# A minibinder against scytalone dehydratase

Target, scytalone dehydratase from Aspergillaceae (possibly a single domain): MSQSPPLQCQNTLFDWAESIDSKSWSQLHSLFAAKISVDYGSLGGVDNNNLSTPEAFVASCANPDKLGNPEISTQHLIGACRWEEVSEKKWSVSFQIRVAHWRSREGGEVLNVNGYGLNTMEFELFEEGWKIVSIKIRGRMMEGDIAALLGA

Starting binder, 82 residues: SRRRERIRRRYEPLLDDLRRAKAAGELSDEVENRANNRLFKILVQAEPEDSSDMLRRFAAAATEEHAERLPRQAEDYALAFI

Computed backbone of the complex, before any changes:
């Protein structure tokens, strides 16, 4: 019978989503190891180098022209999760995700974008606890126009 | 495969539309943004090696200004799934 994942890993996945949705960028930063891998799959262009940092990841989200814009709201809805112990100090989760994005415009129109995906996150145990070391983004479909959302 | 062919049938008309708009001098930021949105909806469903080729061909069909912005817009589209 598979062992349950560490509670801290489960809480870190929740905190990852909630930190972005509440725009708690310092909290988001704290969830990551010092060096991480971010794999955007088919959206990653021709660069095969997935190496990144918490600073780079947080900056990409927190940019005031992007999700740092207070007019843009999000909800990261995490669905079913498949947890796997990779080693004594490493766990993995594959999780269904739907990310809602919305923005109210003058005149009352609401712009909506939904991203649908199956993502993977990996965690390693450090002295300070479990940290995110890897995120793999595997999108299925997007509804709406994210460029319009960001530039409205 | 059938999936690759379905994707190609969505992609090639989009690329042709971009080329025509550029040739007509009608490739405004608004037109380019709409085209990019359609592109990334296709790319997300493609195999990575096919996606890379489609992106290169799309950038080559755009104006230099728009092609230079395309990597940033790809990052923005990745935000929709992260």

The site on the target combined hydrophobic residues, including Tyr40, Leu43, Phe57, Leu67, Met142 and Ile146, with charged ones such as Lys66, Arg138 and Asp145. The binder met it mainly through helix 2, helix 4 and the terminal Ile82. All structures and effects described here were predicted, and none was measured. Each step applied one or two substitutions to the template, the best design up to that point, and was compared with it.

## Helices 2 and 4

Step 1 combined K41L in helix 2 with L79I in helix 4, and predicted binding was greatly reduced. Binder Lys41 had lain against target Met142 and hydrogen-bonded to the backbone of Gly144, while binder Leu79 had touched target Cys61 and Lys66. A leucine side chain cannot donate a hydrogen bond, but the variant could not be placed reliably on the target, and the effects of the two substitutions could not be separated.

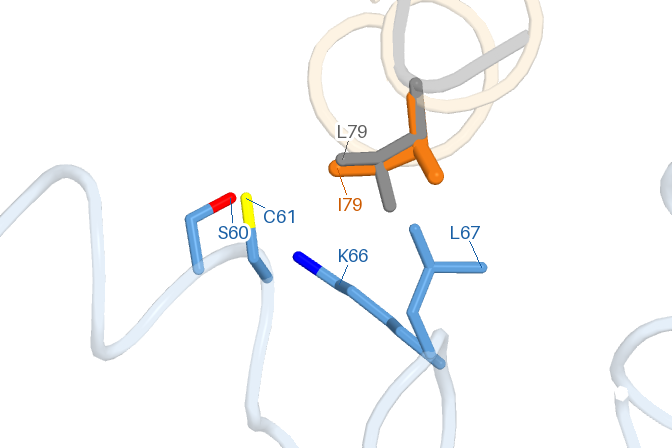
L79I near target Ser60, Cys61, Lys66 and Leu67, with the old side chain in gray, the new one in orange and target residues in blue. Each close-up shows one of several predicted models, with close polar atoms joined by dashes; the text counts only contacts that most of the models share.

Step 2 introduced N33F and Q45E, both in helix 2, and gave a better predicted binder. Neither residue at position 33 touched the target consistently. Binder Gln45 had hydrogen-bonded to the backbone of target Arg140, which Glu45 only grazed. Elsewhere, binder Leu43 replaced Ala46 as a backbone partner of target Ser42, binder Tyr77 reached target Ala147, and binder Asn37 lost its bond to target Gly144. These shifts did not clearly explain the gain, and the pair entered the template together.

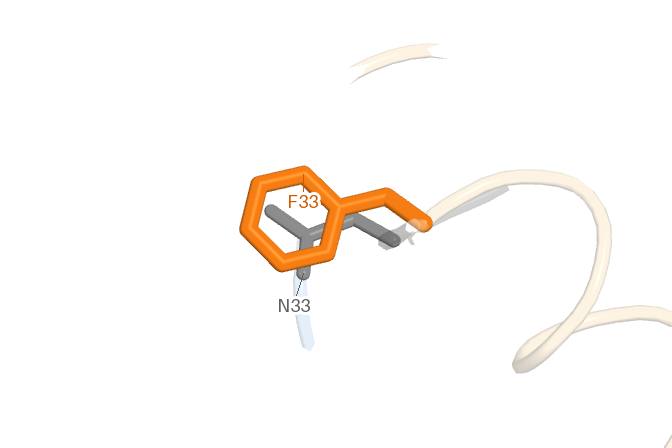
N33F, with no target residue near enough to be drawn.

In step 3, L79I alone decreased predicted affinity. Ile79 touched target Lys66 and Leu67, but lacked the leucine's contact with Cys61 and its backbone hydrogen bond to His101. Binder Phe81 also lost a backbone bond to target Asn119. Isoleucine branches next to the backbone and suits a helix less well than leucine, which may have unsettled the end of helix 4.

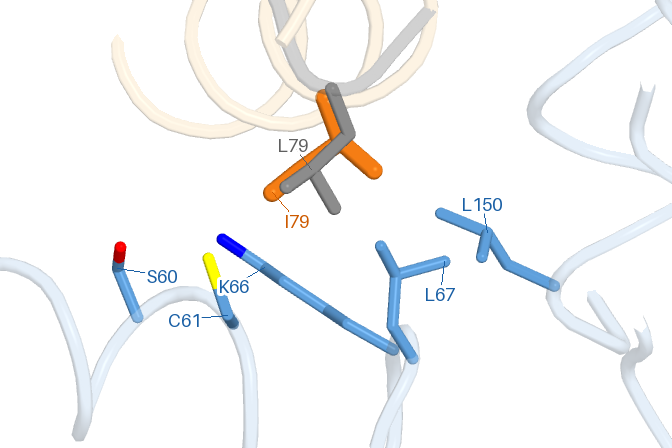
L79I among target Ser60, Cys61, Lys66, Leu67 and Leu150.

Step 4, Y77M in helix 4, had a negative predicted effect. Binder Tyr77 had covered target Met142, Ile146 and Ala147 and hydrogen-bonded to Asp145, whereas Met77 reached only Leu43 and Met142. This patch probably suited tyrosine because it offers both a broad ring and a hydroxyl group.

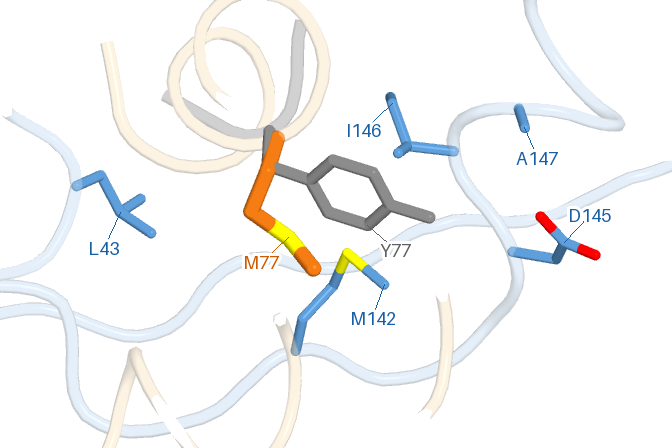
Y77M beside target Leu43, Met142, Asp145, Ile146 and Ala147.

Step 5 paired F40W in helix 2 with A80D in helix 4, and predicted affinity fell sharply. Binder Phe40 had only brushed target Leu43, and binder Ala80 had rested on target Met142. No dependable bound arrangement emerged for the variant. Burying a charge at position 80 was a plausible cause, though the larger ring at 40 could also have been responsible.

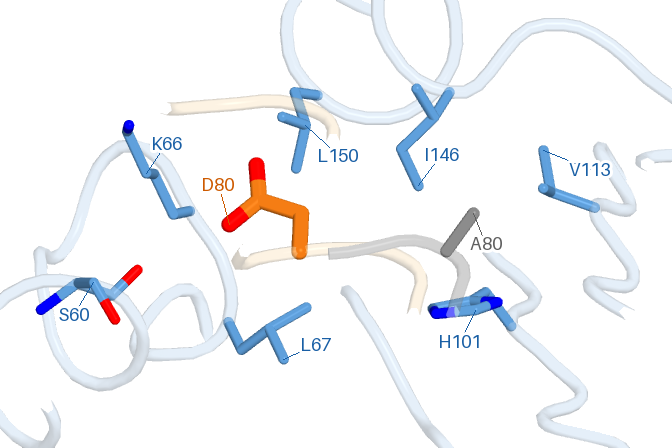
A80D, laid onto the earlier design's pose, with nearby target residues including Leu67, His101, Val113 and Ile146.

With A78R in step 6, predicted binding improved. Binder Ala78, in helix 4, had touched only target Tyr40. Arginine kept that contact, extended to Gly44 and hydrogen-bonded to the backbone of Leu43, so its length and polar tip appeared to suit this target loop. Binder Ala80 also reached target Ile146, although Phe81 and Ile82 drew away from target Ile137 and Phe81 lost its bond to Asn119. Arg78 joined the template.

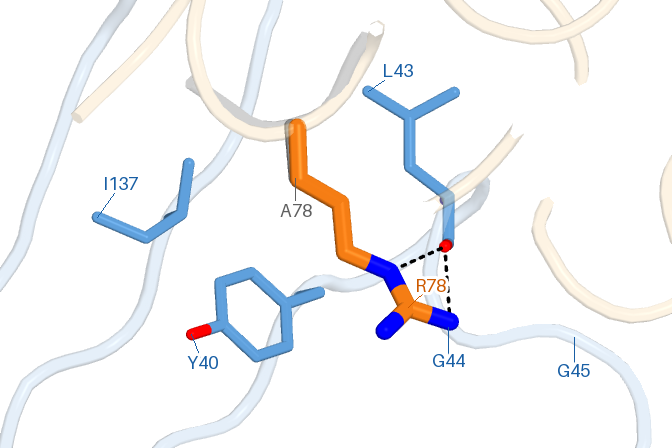
A78R with target Tyr40, Leu43, Gly44, Gly45 and Ile137.

## The target segment from Arg140 to Ala147

Step 7 made N37T in helix 2 and S52M in helix 3, producing a poorer predicted binder. Thr37 kept the asparagine's contact with target Asp145 and added a hydrogen bond to it. Serine and methionine at binder position 52 both merely skimmed target Gly45 and Val46. Binder Leu79 lost touch with target Leu67, but the decline could not be assigned to either substitution.

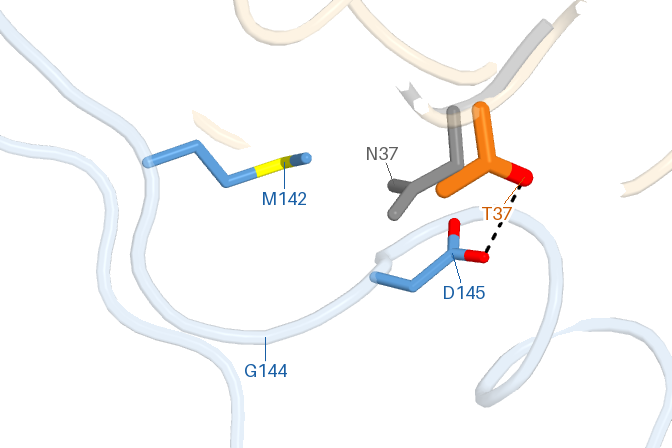
N37T near target Met142, Gly144 and Asp145.

N37A, in step 8, left predicted binding essentially unchanged. Alanine hardly reached target Asp145, while binder Tyr77 settled more closely against that residue and binder Pro48 met target Arg138. The asparagine contact therefore seemed dispensable, though the template kept it.

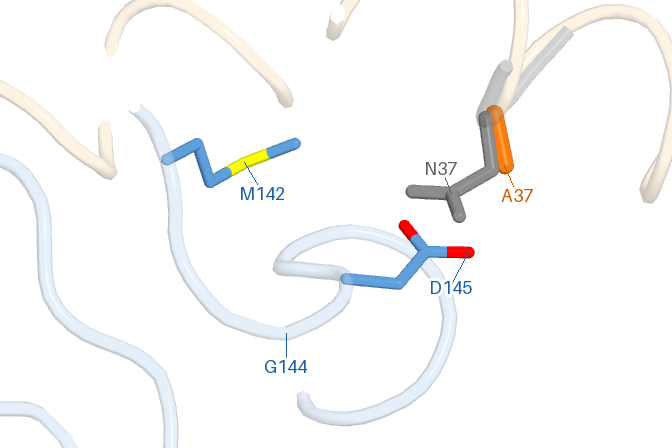
N37A near target Met142, Gly144 and Asp145.

Step 9 repeated Y77M, now alongside Arg78, and the predicted effect was strongly negative. Methionine again gave up target Ile146, Ala147 and the hydrogen bond to Asp145, touching just Leu43 and Met142. Binder Ala80 lost target Ile146 as well. The same result on two templates supported a real role for the tyrosine.

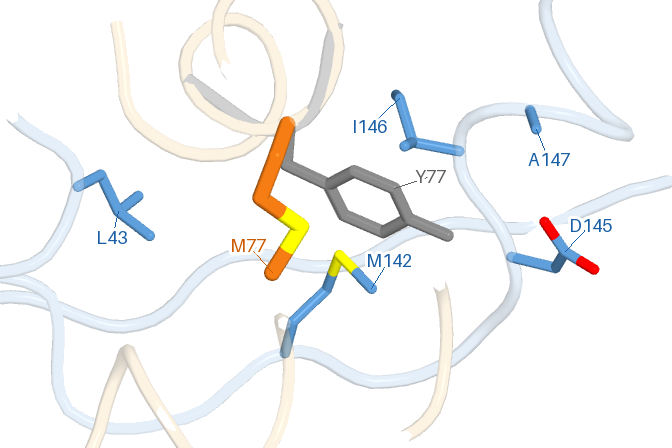
Y77M with target Leu43, Met142, Asp145, Ile146 and Ala147.

In step 10, N37D reduced predicted binding. Asp37 made no lasting contact with the target, and binder Tyr77 lost both its bond to target Asp145 and its contact with Ala147. Since alanine had been tolerated here, repulsion between the two aspartates was a likelier cause than removal of the asparagine.

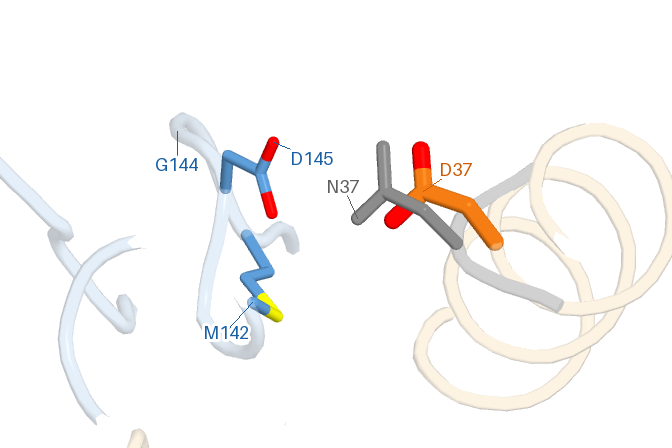
N37D near target Met142, Gly144 and Asp145.

Step 11, E45W in helix 2, gave a much poorer predicted binder. Tryptophan hydrogen-bonded to the backbone of target Arg140, which the glutamate had scarcely touched. However, binder Val44 parted from target Leu43, and binder Leu79 from target Leu67. The bulky ring may have shifted the binder, and losing a negative charge near the arginine may have added to the cost.

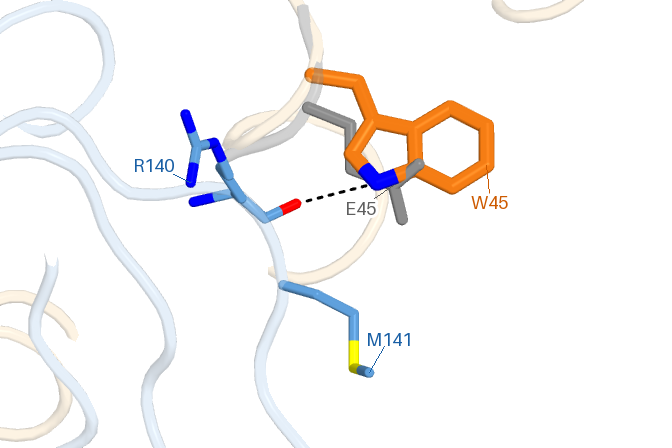
E45W beside target Arg140 and Met141.

## The C-terminus and the loop after helix 2

Step 12 shortened the binder's last residue with I82V, and predicted affinity stayed about level. Valine preserved the contacts with target Tyr40 and Phe57 and the backbone hydrogen bond to His76, and also touched Ile137. Binder Arg78 gained target Leu43, while binder Leu79 lost target Leu67. Either branched hydrophobic residue seemed to fit this pocket, and Ile82 stayed in the template.

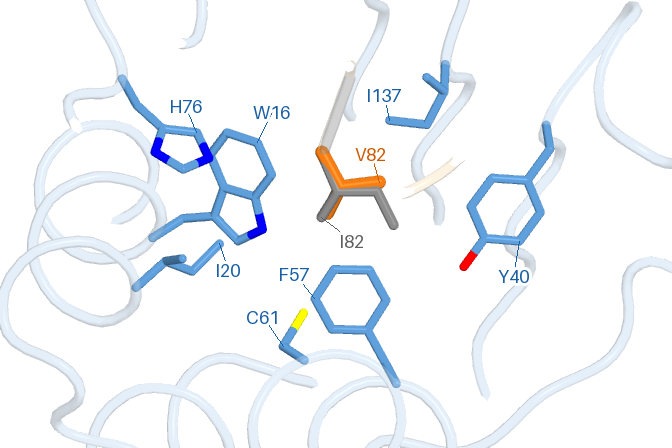
I82V among target residues including Tyr40, Phe57, His76 and Ile137.

Predicted affinity increased with E47G in step 13. Binder Glu47, in the loop after helix 2, had no persistent target partner, but Gly47 formed a backbone hydrogen bond to target Ser42. Binder Phe40, Glu45 and Pro48 gained contacts with target Leu43, Met141 and Arg138, respectively. In exchange, binder Ser51 lost its bond to target Ser42 and Arg78 left target Gly44. Glycine's backbone freedom probably let the loop lie closer to the target, and this variant became the template.

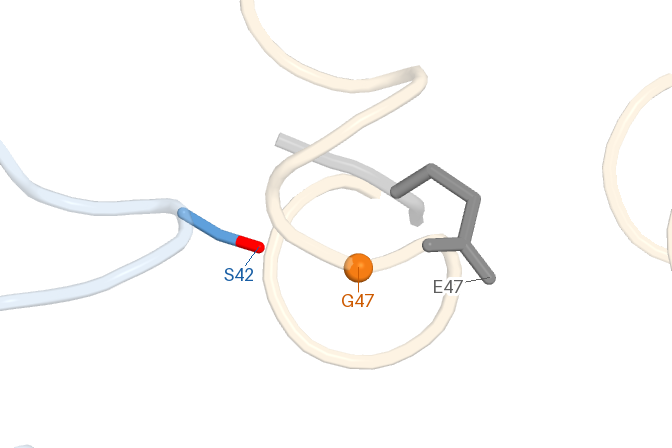
E47G next to target Ser42.

Step 14 changed the neighboring loop residue with P48D, and predicted binding was severely reduced. Aspartate kept the proline's contacts with target Gly41 and Arg138, and added a salt bridge to Arg138 and a hydrogen bond to the Ser42 backbone. Yet the bond from binder Gly47 to target Ser42 disappeared. Proline's rigidity may have held the loop in a shape worth more than the new polar contacts.

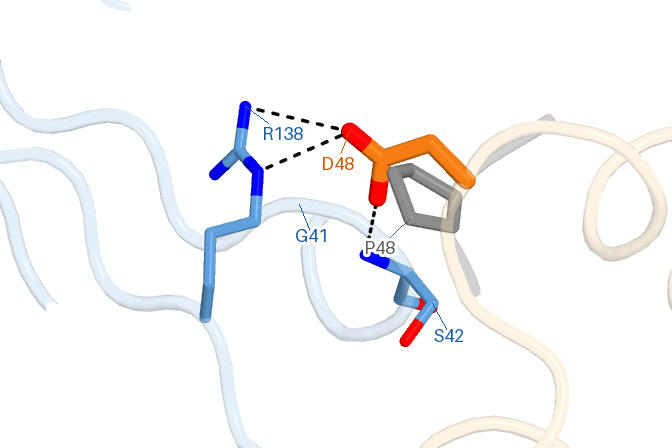
P48D with target Gly41, Ser42 and Arg138.

## The end of helix 4 and the terminal residue

In step 15, A80L caused a large decrease in predicted affinity. Leucine retained the alanine's contacts with target Met142 and Ile146 and reached His101 and Val113, and binder Phe81 regained its bond to target Asn119. Helix 2, however, lost its hold at binder Phe33, Asn37 and Lys41, which had engaged target Ala148, Asp145 and Gly144, respectively. The larger side chain probably wedged the surfaces apart. A need for a small residue here would also fit the variant carrying A80D.

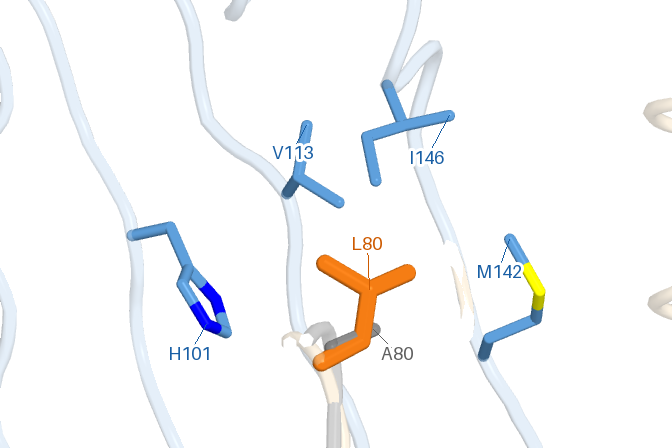
A80L among target His101, Val113, Met142 and Ile146.

Step 16 tried I82V on the template containing Gly47, with a roughly neutral predicted effect. Valine again held target Tyr40, Phe57 and His76 and added Ile137, this time with no changes elsewhere. The template kept isoleucine.

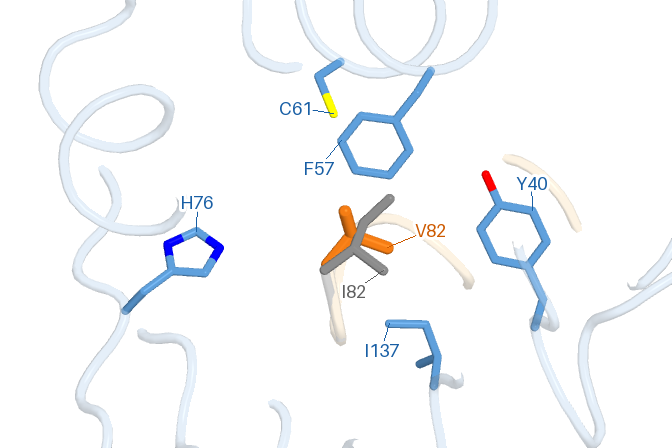
I82V with target Tyr40, Phe57, Cys61, His76 and Ile137.

Step 17 returned to L79I, and the result was a poorer predicted binder. Here both residues touched target Lys66 and Leu67 and made the backbone bond to His101, so the direct contacts did not explain the difference. The losses lay elsewhere: binder Phe33 left target Ala148, and binder Asn37 and Tyr77 lost their interactions with target Asp145. As in step 3, the isoleucine's branching may have altered how helix 4 sat.

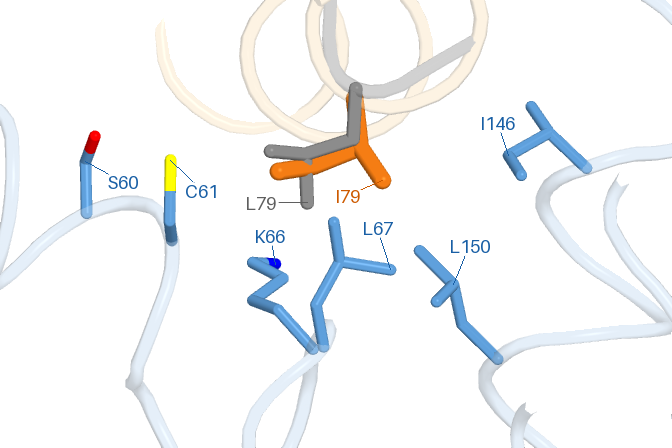
L79I with target residues including Cys61, Lys66, Leu67 and Leu150.

## The whole interface

The best design came from step 13 and carried N33F, Q45E, E47G and A78R. It was a far better predicted binder than the starting design, and its interface was modelled with confidence.

Final binder: SRRRERIRRRYEPLLDDLRRAKAAGELSDEVEFRANNRLFKILVEAGPEDSSDMLRRFAAAATEEHAERLPRQAEDYRLAFI

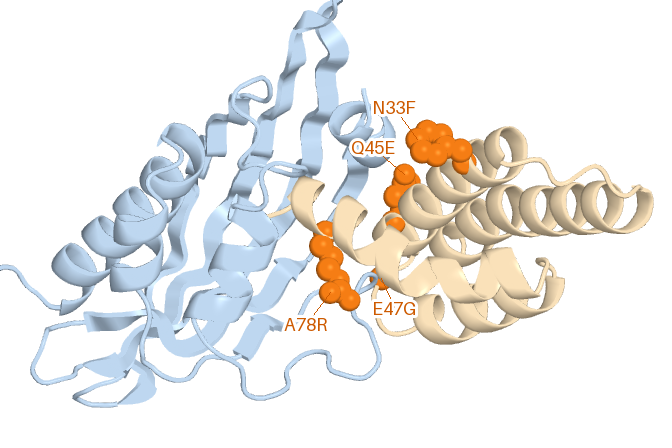
The final complex, with the target in pale blue, the binder in pale orange and side chains that differ from the start as orange spheres.

## What the target wants

The predictions favored a binder anchored by residues 76 to 82. They preferred tyrosine at 77, spanning target Met142 to Ala147, and arginine at 78, reaching the backbone of target Leu43. Leucine did better than isoleucine at 79, position 80 favored the small alanine, and 82 accepted isoleucine or valine. Binder Asp76 formed a salt bridge with target Lys66, and binder Phe81 filled a largely hydrophobic pocket around target Leu43, Tyr116 and Met142, although neither was varied.

Helix 2 and its loop supplied the other main contact surface, with binder Lys41 at target Met142 and Gly144, and binder Val44 at target Leu43, Gly139 and Arg140. The predictions favored flexible glycine at 47 followed by rigid proline at 48, and asparagine or alanine at 37. Phe33 and Glu45 helped as a pair, with their separate shares unknown.

The models argued against a negative charge at 37, bulky residues at 45 or 80, methionine at 77 and aspartate at 48. Added hydrogen bonds, salt bridges or hydrophobic contacts repeatedly failed to improve predicted binding when existing contacts gave way to accommodate them.